Target, an anti-sigma factor antagonist from Actinomycetota: MAAHSLSLEVDRREDGAPCLIVGGEIDLSTAPALEEAAGALLDERPNTLVLDFAGVPFCDSSGIGVLVRLYNRATVIGCRLVVRRPTVNVRGVLDMTSLTRVLRIDGDQPDASPTT

Starting design, a minibinder of 64 residues: SDELLEEFLELLFEYGEEFRSGRASKEQKKEFKEKVDEIIEKMEKRGDPNAEIIRKIVDNLLSQ

Folding the sequences together gives this model.
């Protein structure tokens, strides 16, 4: 059964790179659908896979687990995995888990000098 | 399913709130590291590819 509570749409960038536009909360019930959709794009062996998280207000440990597995799969085929436009809450989860130091983050760039 | 990865993530989410809030004591950091080291050791013994990324995550969290 395909994902019922997560919106998943594929868009192709001008350079041909697939971009998976994700909408909705990523949790235990929806994480498998995200993994399946992104996995299908990785099966195409792209040079880059973009996950657009602008529509994702929440991501828990199940979602982080999917990102880790996708990162490993992308690495095996030489694909650069990019998370684009994470919301404030999701960015916080990525920071807390240090995934911001492992994954490529694009389009949400707090360039201000950190004082924390 | 990756039970060890899930176990690590559960610990990370549990202790991560302490780290994020700035309330993580030296004792809590040591306790976290001890628990995570056990998970990493199990992963490495099995040849689990998640061991490498988890080690990077832990190093980043505990390095200041």
């Amino acid at each position: 059964m395909a994902a019922h509570s997560l919106s998943l749409e594929v868009d192709r960038r001008e350079d041909g790179a697939p971009c998976l536009i994700v909408g909705g909360e990523i949790d235990l019930s929806t994480a498998p659908a995200l993994e399946e959709a992104a996995g299908a794009l990785l099966d195409e062996r792209p040079n880059t896979l973009v996950l657009d998280f602008a529509g994702v207000p929440f991501c828990d440990s199940s979602g982080i687990g999917v990102l880790v597995r996708l990162y490993n799969r992308a690495t095996v085929i030489g694909c650069r995995l990019v998370v684009r436009r994470p919301t404030v809450n999701v960015r916080g989860v990525l920071d807390m888990t240090s995934l911001t130091r492992v994954l490529r983050i694009d389009g949400d760039q707090p360039d201000a000098s950190p004082t924390t | 399913s990756d039970e060890l990865l899930e176990e690590f993530l559960e610990l990370l989410f549990e202790y991560g709130e302490e780290f994020r809030s700035g309330r993580a004591s030296k004792e809590q950091k040591k306790e976290f590291k001890e628990k995570v080291d056990e998970i990493i050791e199990k992963m490495e013994k099995r040849g689990d590819p998640n061991a490498e990324i988890i080690r990077k995550i832990v190093d980043n969290l505990l390095s200041q």

The site was a largely helical face of the target, with nonpolar I64, V68, V93, M96, L99 and V102 among polar residues such as S61, N72, T97, S98 and R101. From the binder's first helix, L5 lay against target V68, L9 against I64 and L12 against T97. Binder F13 met D60, S61, I64, V93, M96 and T97, while R20 hydrogen-bonded to the backbone of G92. From the third helix, binder N50 hydrogen-bonded to target N72, I53 rested on V68, Y71 and V102, and N60 touched R101.

All structures and binding effects described here were computed, and none was measured.

The first candidate, L9H + L12M + I57M, was far less likely to bind than the starting design, by the model. Binder L9 and L12 had contacted target I64 and T97, and I57 had grazed T97, S98 and L99. No reliable placement emerged for the variant. A polar histidine could be a poor partner for I64, but its effect could not be separated from those of the methionines.

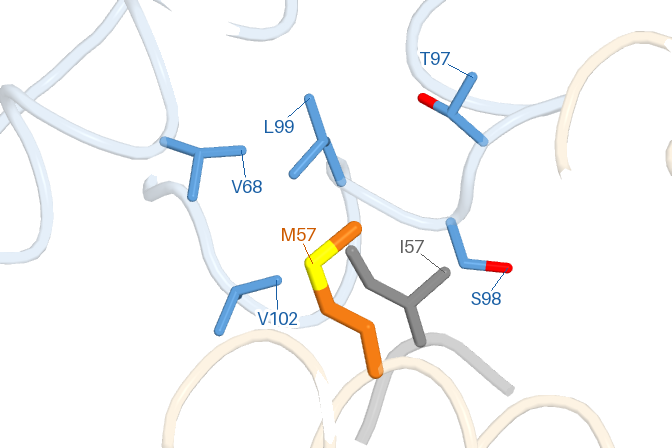
Close-up of I57M with target V68, T97, S98, L99 and V102, showing the old side chain in gray, the new one in orange and target residues in blue. Dashes in these pictures mark polar contacts in a single prediction; the description keeps to bonds found in a majority of the models.

R20Q left the predicted likelihood of binding about the same, and the starting design was kept. The binder's arginine had touched target G92 and hydrogen-bonded to its backbone, whereas glutamine lay against M96. Neither the positive charge nor that bond appeared essential at this position in the first helix.

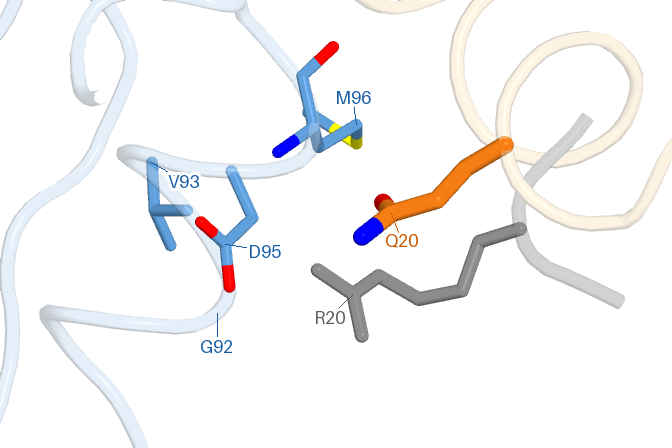
R20Q beside target G92, V93, D95 and M96.

With L9N, the model judged binding far less likely. The leucine's contact with target I64 gave way to a complex that could not be placed with confidence. Asparagine is shorter and polar, and covering its amide with a hydrocarbon side chain would probably cost it water without supplying a hydrogen-bonding partner.

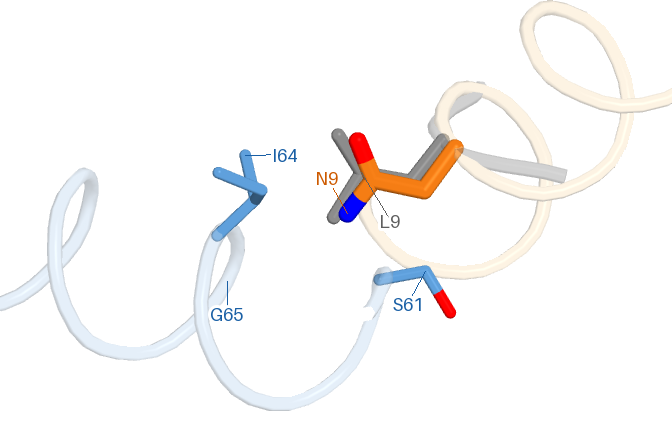
L9N, laid onto the earlier design's pose, with target S61, I64 and G65.

L5I + R20M also made predicted binding far less likely. Binder L5 had rested on target V68 and R20 had bonded to G92, but the variant had no dependable bound position. Isoleucine branches closer to the helix backbone than leucine, and methionine lacks arginine's hydrogen-bond donors. Either could have mattered, although R20Q had shown that the G92 bond could be spared.

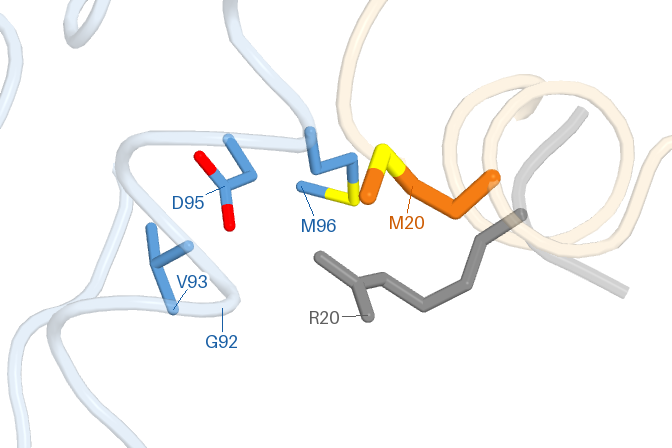
R20M, laid onto the earlier design's pose, near target G92, V93, D95 and M96.

The candidate carrying G16D + R20S was, by the model, far less likely to bind. Binder G16 had only brushed target M96, a little along the first helix from R20 and its bond to G92. The variant's placement was uncertain. Aspartate may have introduced bulk and charge where glycine allowed a close approach, though the shortening at position 20 could also have contributed.

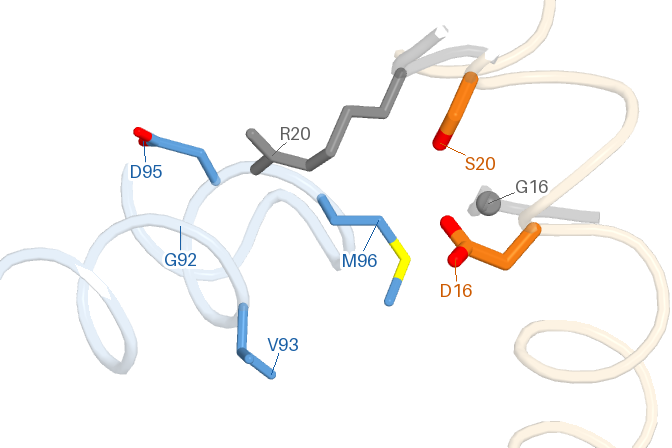
R20S and G16D with target G92, V93, D95 and M96.

D2Y was less likely to bind in the model, and the starting design remained the best design so far. Near the binder's N terminus, aspartate and tyrosine alike made only glancing contact with target R69. These contacts did not explain the decline, although a favorable attraction between the acid and the arginine may have been lost.

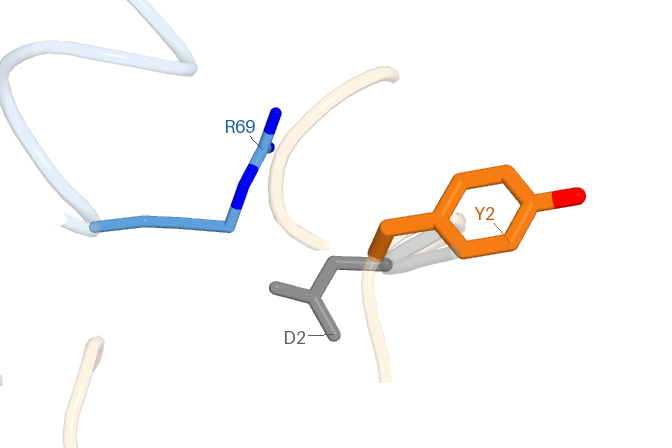
D2Y next to target R69.

V58A + L61Q was more likely to bind, by the model, and became the best design so far. Position 58, in the binder's third helix, had no persistent target contact before or after. L61 had skimmed target M96 and S98, whereas Q61 hydrogen-bonded to the M96 backbone and to S98. Binder I57 also settled against L99, and R20 lost its hold on G92. Glutamine's amide, which can both donate and accept hydrogen bonds, plausibly suited this polar spot, but neither change was tested alone.

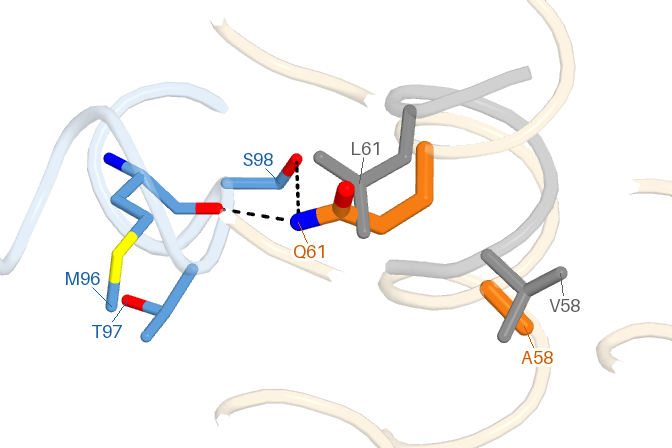
L61Q and V58A, shown with target M96, T97 and S98.

Against that design, I53A lowered the modelled likelihood of binding. The isoleucine in the third helix had covered target V68, Y71 and V102, while alanine reached only Y71. Binder N50 lost its hydrogen bond to N72. New bonds from the P49 backbone to N72 and from K56 to Y71, along with an L5 contact on G65, did not compensate. A lone methyl group may have been too little to fill this space.

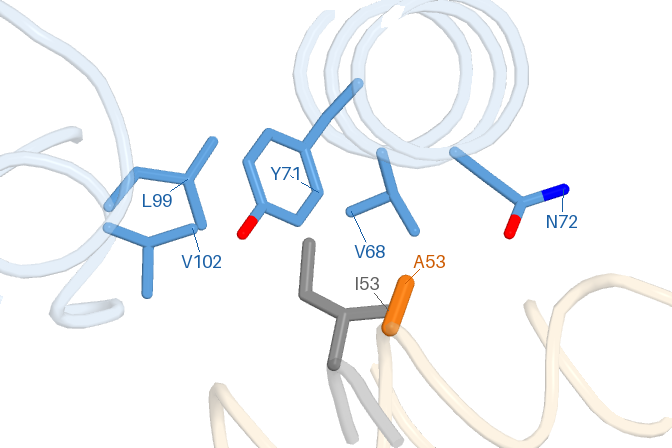
I53A among target V68, Y71, N72, L99 and V102.

L9Y gave a candidate that the model rated far less likely to bind. Where binder L9 had fitted against target I64, tyrosine yielded no trustworthy arrangement of the two chains. Its large ring and hydroxyl may have been hard to accommodate against the target helix. Together with L9N, this suggested that the position needed both moderate size and nonpolar character.

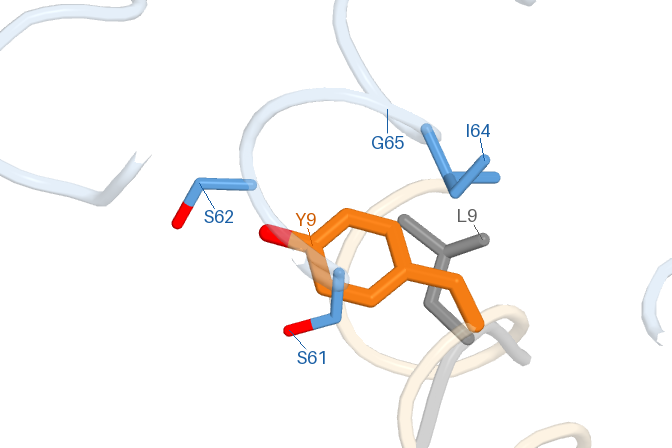
L9Y with target S61, S62, I64 and G65.

After Q61D, predicted binding was far less likely. Binder Q61 had hydrogen-bonded to target S98 and the M96 backbone, and the aspartate variant could not be positioned reliably. Aspartate is shorter, negatively charged and unable to donate a hydrogen bond to a backbone carbonyl. It probably could not reproduce the amide's interactions and paid a penalty for bringing charge to the interface.

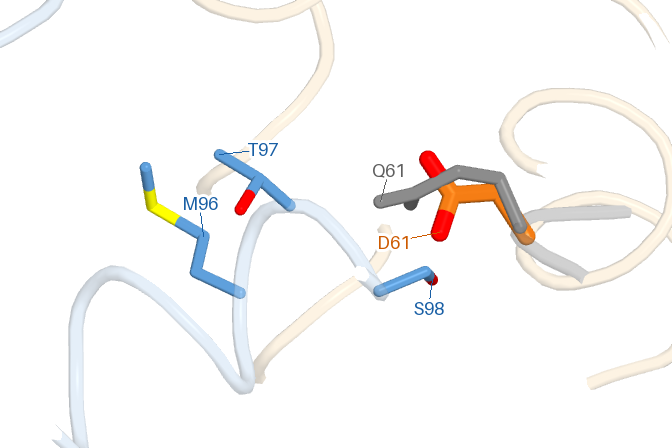
Q61D, laid onto the earlier design's pose, beside target M96, T97 and S98.

F13K was far less likely to bind than the best design so far, according to the model. The binder's phenylalanine had spanned target S61, I64, V93, M96 and T97, and no convincing complex was predicted with lysine. A flexible, charged chain was presumably a poor substitute for a flat, nonpolar ring on this largely hydrophobic patch.

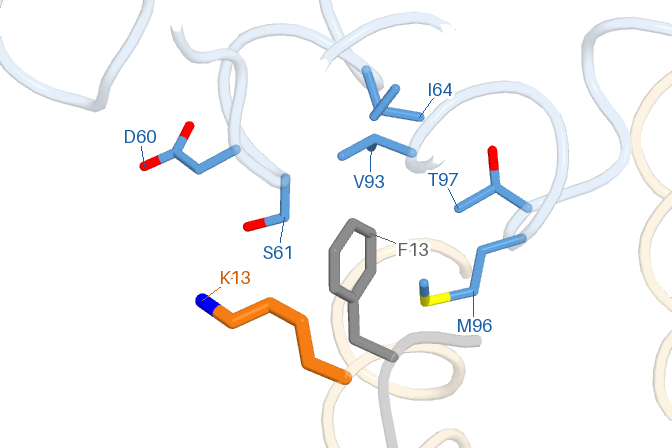
F13K amid target D60, S61, I64, V93, M96 and T97.

For L5M + F13N + P49D, the computed likelihood of binding fell sharply. In the best design so far, binder L5 lay against target R69, F13 occupied the patch around I64 and V93, and the loop residue P49 lightly touched N72. The variant's contacts could not be established. Loss of the aromatic ring was a plausible cause, given F13K, but the other changes were not isolated.

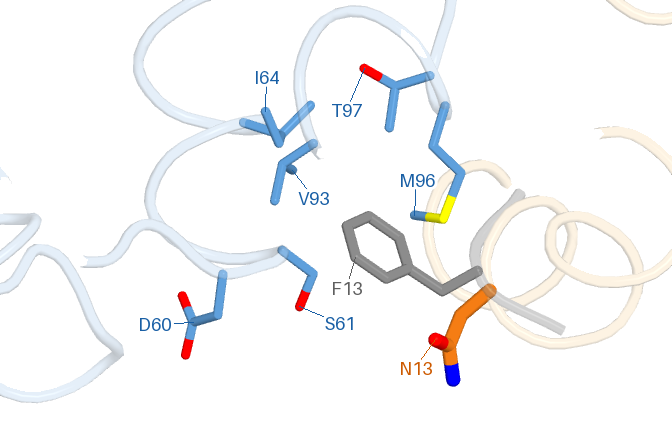
F13N, laid onto the earlier design's pose, with target D60, S61, I64, V93, M96 and T97.

N60T was about as likely to bind as the best design so far, by the model, and was not carried forward. Asparagine, late in the binder's third helix, had leaned on target R101. Threonine kept that contact and added S98, but the wider contact brought no evident benefit.

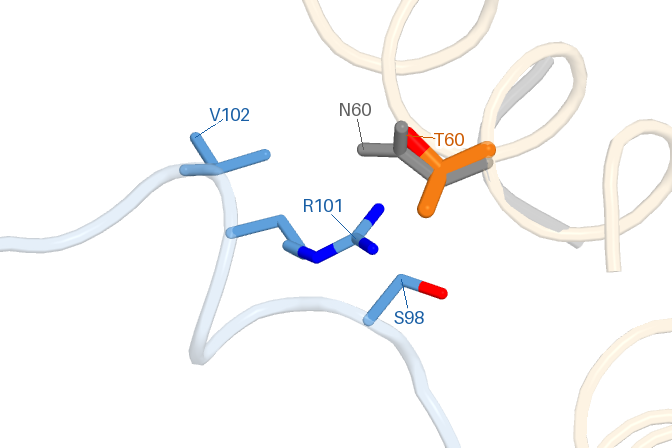
N60T near target S98, R101 and V102.

The model found I53W far less likely to bind. Binder I53 had nestled against target V68, Y71 and V102, whereas the tryptophan variant had no well-defined placement. The rigid indole was probably too large for this space. With I53A, the result pointed to a preference for an intermediate size.

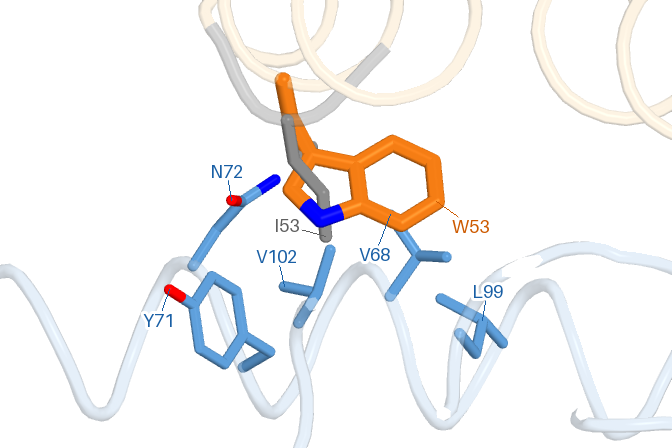
I53W with target V68, Y71, N72, L99 and V102.

N60A made binding more likely in the model, and this candidate became the best design so far. Alanine retained the contact with target R101, and its backbone now hydrogen-bonded to that residue, as did binder S63. The smaller side chain may have let the arginine approach the end of the third helix. Alanine also favors helices more than asparagine or threonine does, which could explain why N60T had offered no such gain.

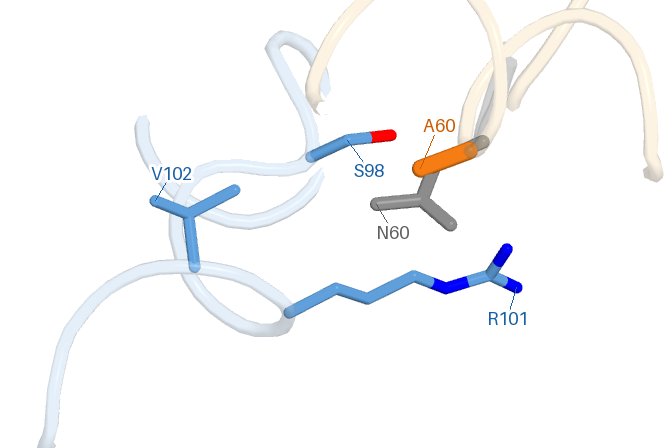
N60A beside target S98, R101 and V102.

E10A + D48E + I53V was more likely to bind still, by the model, and all three changes were carried forward. Binder positions 10, in the first helix, and 48, in a loop, had no lasting target contact in either form. V53 kept target Y71 but gave up V68 and V102. Binder N50 lost its bond to N72, and F13 lost a contact with D60.

These losses did not explain the improvement, and no single change could be credited. I53A had shed the same contacts at positions 50 and 53, so their loss alone probably did not account for its decline. Valine may have retained enough bulk, or the other changes may have helped through the binder's own fold or charge.

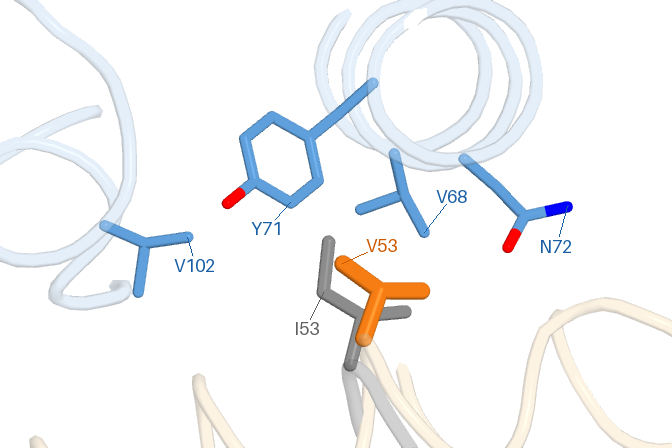
I53V with target V68, Y71, N72 and V102.

F13Y was less likely to bind than this new design, in the model's estimate. Tyrosine still met target S61, M96 and T97, but no longer contacted I64 or V93. The added hydroxyl may have shifted the ring away from these nonpolar residues. The decline was milder than with lysine, consistent with the ring preserving part of the fit.

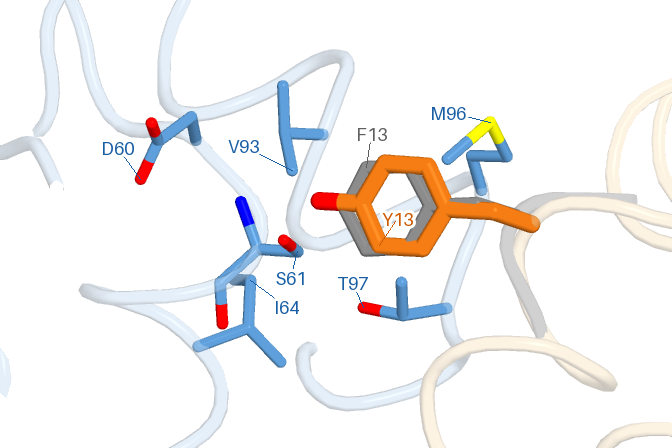
F13Y among target D60, S61, I64, V93, M96 and T97.

With L12N, the modelled likelihood of binding dropped steeply. Like the binder's leucine, asparagine contacted target T97, and it added a hydrogen bond to that residue's backbone. The contacts alone therefore did not explain the result. Leucine's nonpolar bulk may have sealed the interface or supported the binder's helices in a way the new bond could not replace.

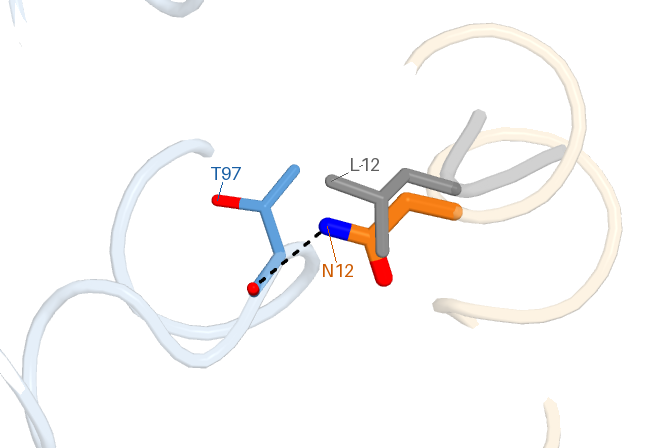
L12N next to target T97.

The best design overall carried E10A + D48E + I53V + V58A + N60A + L61Q. It had a confidently predicted interface and was, by the model, far more likely to bind than the starting design.

Final design: SDELLEEFLALLFEYGEEFRSGRASKEQKKEFKEKVDEIIEKMEKRGEPNAEVIRKIADAQLSQ

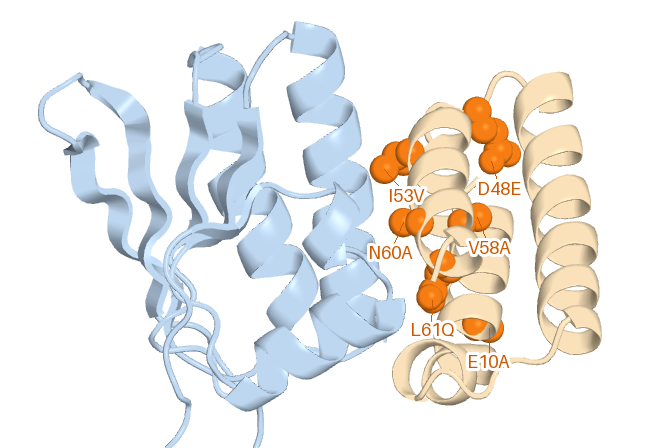
The whole final complex, with the target in pale blue, the binder in pale orange and side chains that differ from the start as orange spheres.

On the binder's first helix, the predictions favored a nonpolar face: leucine at 9 against target I64 and G65, leucine at 12 against T97, and phenylalanine at 13 across S61, I64, V93, M96 and T97. They disfavored asparagine at 9 or 12, tyrosine at 9 or 13, and lysine at 13. Position 20 accepted arginine or glutamine, and aspartate was preferred to tyrosine at 2. L5 and G16 were changed only in combinations, so their requirements remained uncertain.

On the third helix, the predictions favored a medium-sized, branched nonpolar residue at binder position 53 against target Y71, with I57 resting on L99. Alanine was preferred at 60, where the backbone and nearby S63 could bond to R101. Glutamine at 61, introduced together with A58, bonded to S98 and the M96 backbone. Hydrogen bonds from the binder's P49 backbone to N72, K56 to Y71 and Q64 to S98 completed the final modelled interface, though their individual value was untested. On this helix, the predictions argued against alanine or tryptophan at 53 and aspartate at 61.